Client: The target is a DUF1433 domain-containing protein from Paenibacillus: MTKSKKEAIYNKAVPIAQQYMKDNFNADVVFSDNYEFLDPMSSTIVLYGHMSGDKDATFDIMIDHGTFKISQVGGSSKVMDRRVKPDQKNKSSTEDTKK

The starting minibinder, 71 residues long, is: EIIINGKGGADQRFEPLDDPGREALIDFLARRIARRERGLSPADRRRLYRRLRRRFRRAFAASNEVRIRFV

The two are predicted to dock like this:
Amino acid sequence: MTKSKKEAIYNKAVPIAQQYMKDNFNADVVFSDNYEFLDPMSSTIVLYGHMSGDKDATFDIMIDHGTFKISQVGGSSKVMDRRVKPDQKNKSSTEDTKK
Amino acid sequence: EIIINGKGGADQRFEPLDDPGREALIDFLARRIARRERGLSPADRRRLYRRLRRRFRRAFAASNEVRIRFV
């Protein structure tokens, strides 16, 4: 895989991963330039990042670069403890939550 | 909890979201750890890699989230 193709995949993967962290961890994040490809074993890009304003709040995300689906999330407890439960992810559109 | 010898004492938790993600994570972790071990022959390193893959596969079969401590 060419350097140019890897960079294109990375550039597409980052905004997807940013949105995932926002939706599922309620977190604004910064990604490292230090990404990895697991090819040919898996068609997967590994992104590394941290929460904005806290470089110790580190995480990693694996994205299938054929489908651009998130396949794995991991990291420090600072990040992983922020995981939003499914019903919290469906904010404000549920009218019965105000009892 | 899986404890792995290495530098840094940070706890890491890993959550695969589907079966391909689990396999990718297992391979990634096993390779990363086997590569970090010093003083191993290539054959011993391959054996460690396979043992680690088996260990991680069992861990993720028992739990959707696995905690790994690098010590």

What does the site look like?

Consultant: The binder's second strand pairs with a target strand, its Arg13, Glu15 and the following loop's Leu17 making backbone hydrogen bonds to target Gly75, Val73 and Ser71. The binder's first helix lies against target Leu38, Met62 and Gln72. All structures and outcomes here are computed predictions, not measurements.

Client: Binder Gly21, in that helix, only grazes target Ser71 and Gln72. What does Gly21→Tyr do?

Consultant: It ranks worse than the start, and the binder cannot be placed with confidence. A bulky ring may not fit so near the target strand.

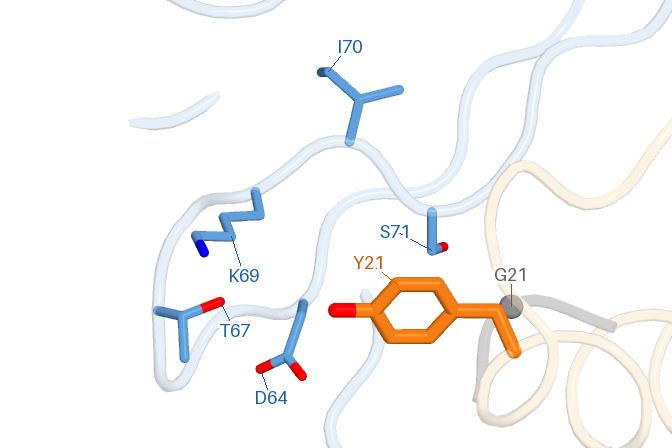
Gly21→Tyr near target Asp64, Ile70 and Ser71, with the old residue gray, the new one orange and target residues blue. Throughout, dashed lines are the polar contacts of just the one model drawn; the text counts only contacts that most of the models share.

Client: Binder Arg13 rests on target Met80 and forms a salt bridge with Asp81, while binder Glu15 forms one with target Arg83. What about Arg13→Lys with Glu15→Gly?

Consultant: The modelled interaction gets far weaker, with no reliable pose. Glycine removes a charge and may loosen the strand, but this variant cannot separate the two mutations.

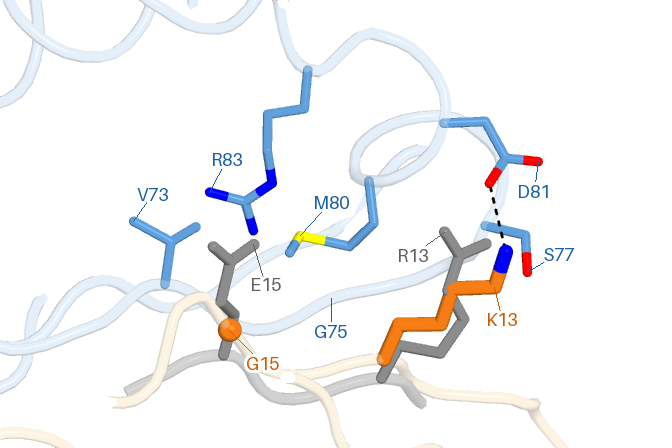
Arg13→Lys and Glu15→Gly with target Met80, Asp81 and Arg83.

Client: And Gly21→Ala, a smaller change beside target Ser71 and Gln72?

Consultant: It is inferior to the start by the score, and its placement is uncertain. Perhaps even a methyl group hinders the helix's approach.

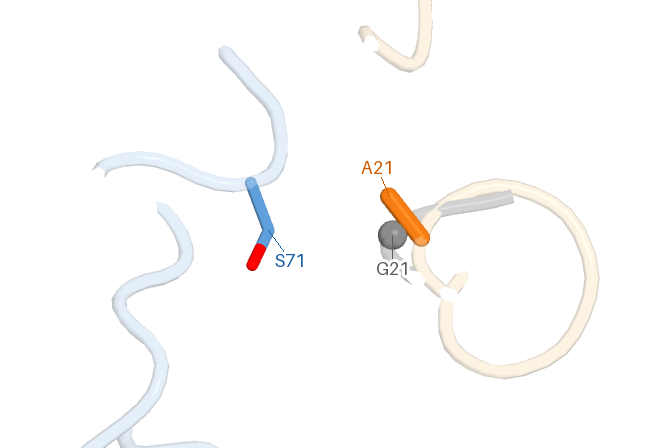
Gly21→Ala beside target Ser71.

Client: What about Glu15→Leu alone, replacing the partner of target Arg83?

Consultant: That ranks far worse, again without a dependable pose. Leucine suits strands but cannot form a salt bridge, which suggests that the negative charge matters.

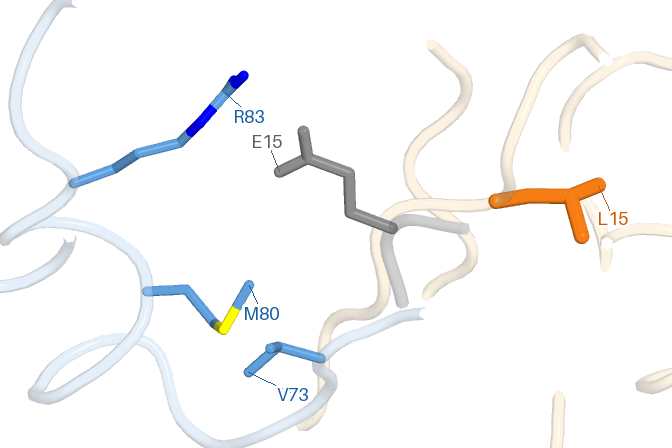
Glu15→Leu with target Val73, Met80 and Arg83.

Client: Suppose Arg13→Lys, by target Met80 and Asp81, comes with Phe28→Glu, whose original ring lies on target Leu38 and Met62?

Consultant: The variant ranks worse, and its position is unclear. A carboxylate probably suits that hydrophobic patch poorly, although the lysine may contribute.

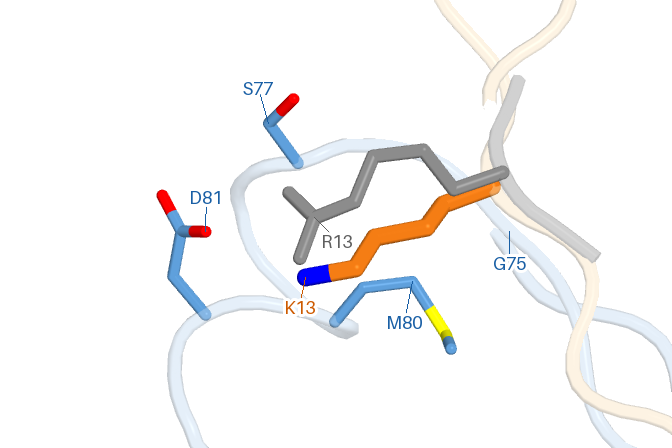
Arg13→Lys, laid onto the earlier design's pose, near target Gly75, Met80 and Asp81.

Client: Arg31, on the binder's first helix, just brushes target Leu38. How does Arg31→Met fare?

Consultant: It ranks about the same, so the start remains the running best. Methionine settles against target Met41, with no evident net benefit.

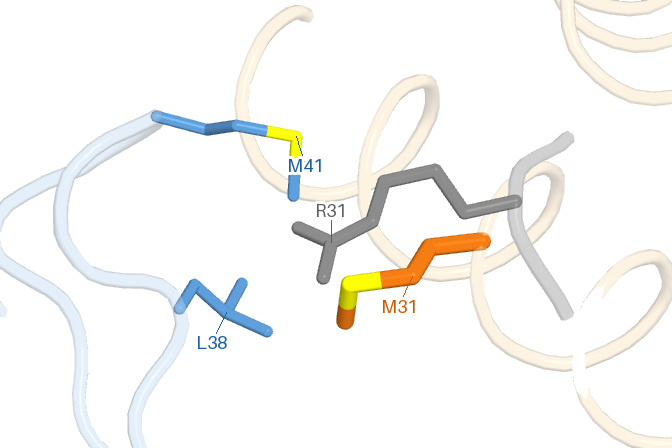
Arg31→Met with target Leu38 and Met41.

Client: Leu25, in the same helix, sits against target Gln72. What happens with Leu25→Thr?

Consultant: The modelled interaction gets far stronger, and this becomes the running best. Threonine keeps that contact, and binder Pro16 now meets target Gln72 too. A smaller, more polar side chain may let helix and strand close around the glutamine together.

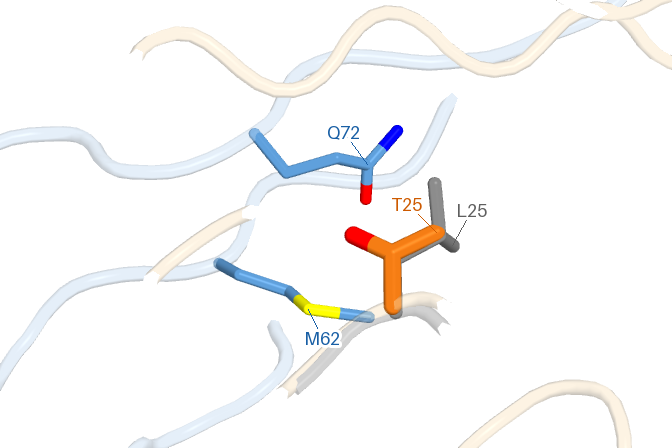
Leu25→Thr with target Met62 and Gln72.

Client: On that background, what about Ala10→Pro with Ala24→Glu? Binder Ala10 is in a loop with no lasting target contact, and helical Ala24 skims target Leu38, Ser42, Thr44 and Met62.

Consultant: The pair is inferior by the score. Pro10 stays clear of the target, and Glu24 hydrogen bonds to target Ser42, but binder Asp27 loses its contact with target Met41. Glutamate may crowd a partly hydrophobic spot, though neither mutation is isolated.

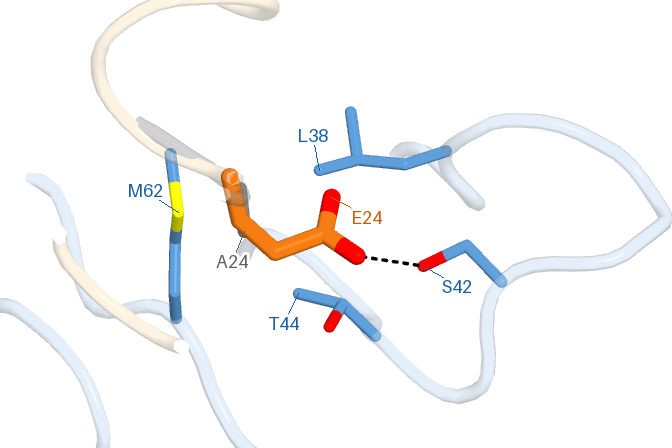
Ala24→Glu among target Leu38, Ser42, Thr44 and Met62.

Client: Binder Asp11, in the loop, lightly touches target Gly75 and Ser76, and helical Asp27 leans on target Met41. What do Asp11→Met and Asp27→Leu do?

Consultant: The ranking is essentially unchanged, so neither is kept. Met11 remains peripheral, and Leu27 still meets target Met41. Binder Arg31 gains contact with that methionine and a salt bridge to target Glu36, so extra contacts need not mean a better rank.

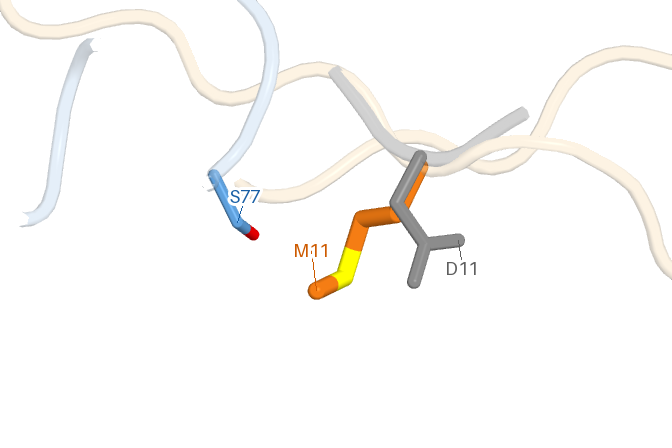
Asp11→Met near target Ser77.

Client: What if Glu15→Asp shortens the residue paired with target Val73 and Arg83?

Consultant: It comes out level with the running best, and Glu15 stays. Aspartate preserves both the backbone hydrogen bond and the salt bridge. Set beside the leucine result, this suggests that charge matters more than length here.

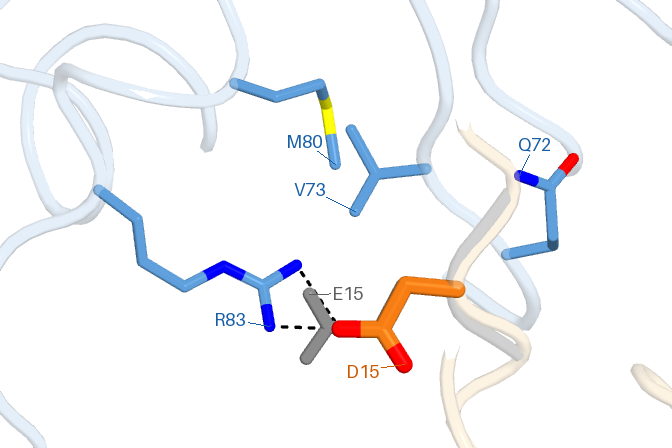
Glu15→Asp with target Val73, Met80 and Arg83.

Client: How about Ala10→Pro, at the free loop position, with Pro16→Val, at the strand position resting on target Gln72?

Consultant: This ranks better, and both mutations are carried forward. Pro10 has no steady contact, and Val16 only grazes target Ser71 and Gln72. Elsewhere, binder Phe14 gains target Gly74, binder Asp18 gains target Ser71, and binder Phe28 trades target Leu38 for Tyr48. Valine favors strands more than proline does and may improve the pairing, but the credit belongs to the two mutations together.

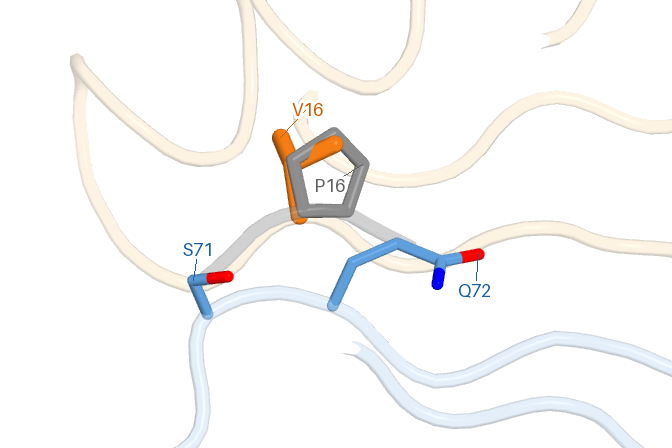
Pro16→Val beside target Ser71 and Gln72.

Client: Binder Phe28 now lies on target Val46, Tyr48 and Met62. What does Phe28→Asp do?

Consultant: The modelled interaction gets weaker. Of those contacts, aspartate keeps only Met62, and it sits near the negative target Glu36. Lost packing and charge repulsion are both plausible causes.

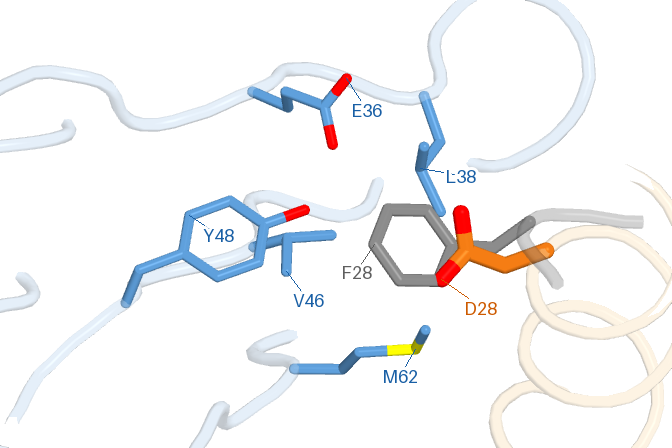
Phe28→Asp with target Glu36, Val46, Tyr48 and Met62.

Client: Glu65, in the binder's third strand, hardly reaches target Met80. And Glu65→Asp?

Consultant: It is equivalent by the score and is not kept. Asp65 has no persistent contact, and binder Arg13 loses its salt bridge to target Asp81, hinting that this bridge is dispensable.

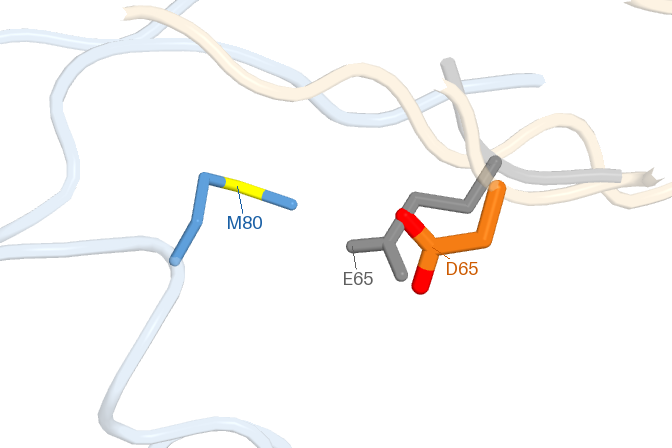
Glu65→Asp near target Met80.

Client: What about Phe28→Trp, on the patch of target Val46, Tyr48 and Met62?

Consultant: It is superior by the score and becomes the running best. Tryptophan keeps those contacts, adds target Leu38 and Asp60, and hydrogen bonds to target Glu36 and Tyr48. The indole seems to suit a hydrophobic patch with a polar rim, offering both a broad surface and an NH donor.

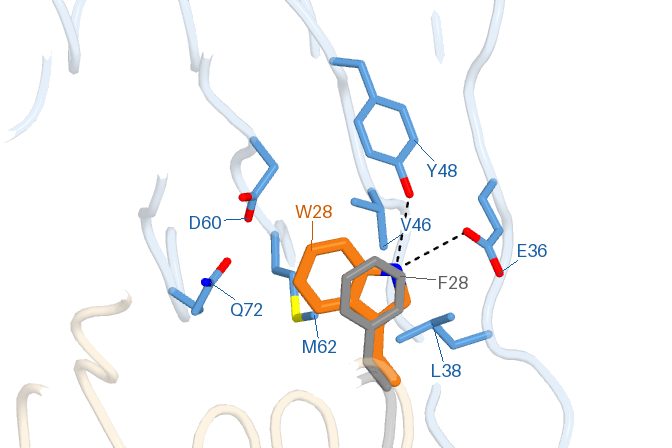
Phe28→Trp among target Glu36, Leu38, Val46, Tyr48, Asp60 and Met62.

Client: Binder Phe14, in the pairing strand, covers target Gly74. How does Phe14→Tyr compare?

Consultant: The modelled interaction holds steady, and Phe14 stays. Tyrosine covers the same glycine, so the ring probably does the work and the hydroxyl adds little.

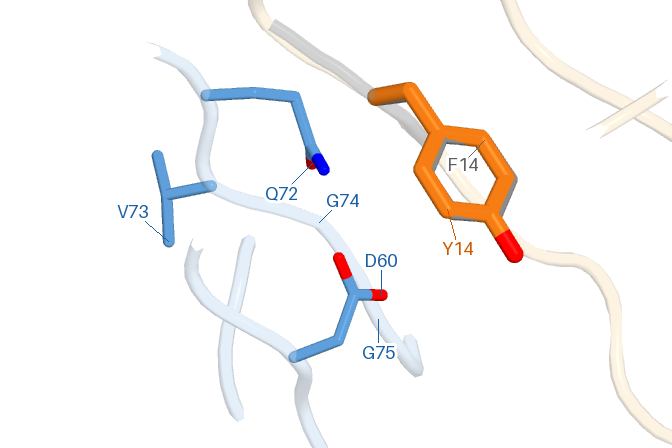
Phe14→Tyr with target Asp60, Gln72 and Gly74.

Client: And Trp28→Lys, replacing the ring that spans the patch and bonds to target Glu36 and Tyr48?

Consultant: That ranks far worse. Lysine touches target Val46 and Met62 and hydrogen bonds to Tyr48, but the ring's other contacts vanish. Binder Arg13 also loses a hydrogen bond to the backbone of target Met80. A slim, flexible chain apparently cannot replace the ring, even with a positive charge near acidic neighbors.

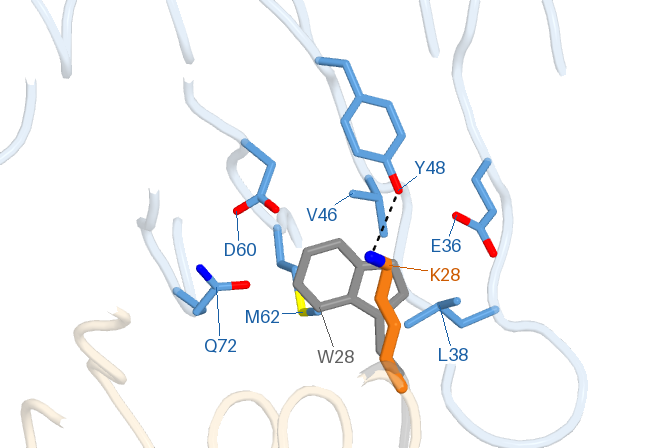
Trp28→Lys with target Glu36, Val46, Tyr48 and Met62.

Client: In the running best, binder Gly21 just brushes target Ser71. What does Gly21→Tyr do in this setting?

Consultant: It ranks worse, so glycine stays. Tyrosine hydrogen bonds to target Asp64 and lies against it and Ser71, while binder Asp18 loses its contact with that serine. As with alanine earlier, added bulk may disturb a close fit.

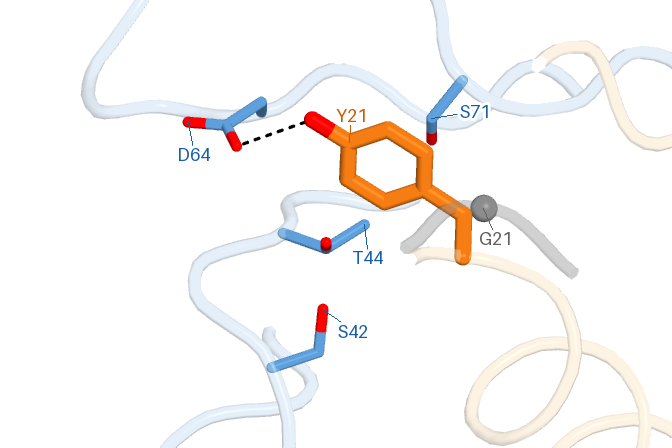
Gly21→Tyr near target Ser42, Thr44, Asp64 and Ser71.

Client: Which design is best overall?

Consultant: The one carrying Ala10→Pro, Pro16→Val, Leu25→Thr and Phe28→Trp. It ranks far better than the start, and its interface is confidently predicted. Its sequence is: EIIINGKGGPDQRFEVLDDPGREATIDWLARRIARRERGLSPADRRRLYRRLRRRFRRAFAASNEVRIRFV

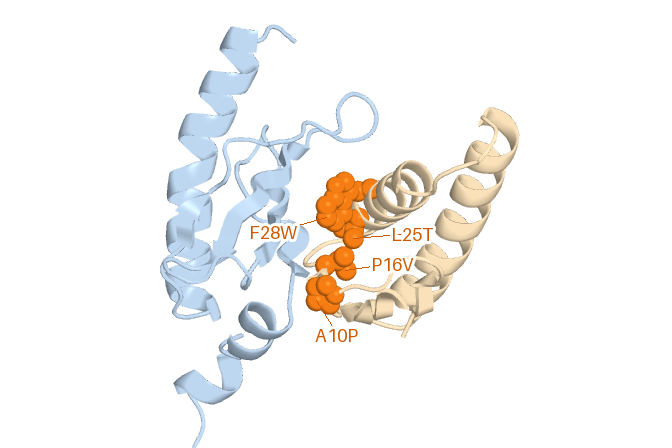
The final complex, with the target pale blue, the binder pale orange and side chains that differ from the start as orange spheres.

Client: So what does this target want from a binder?

Consultant: The predictions favor a binder strand paired with target Ser71 to Gly75. Along it, binder Arg13 lies on target Met80, an aromatic ring at 14 covers target Gly74, and an acid at 15, glutamate or aspartate, meets target Arg83. Binder Leu17, never varied, nestles against target Tyr20 and Ile70. Valine at 16 is favored in combination with proline at 10.

On the binder's helix, they favor glycine at 21, threonine over leucine at 25 beside target Gln72, and a large aromatic at 28, preferably tryptophan, over target Val46, Tyr48 and Met62. They argue against removing the acid at 15, adding bulk at 21, putting a charge at 28 and, less certainly, placing glutamate at 24.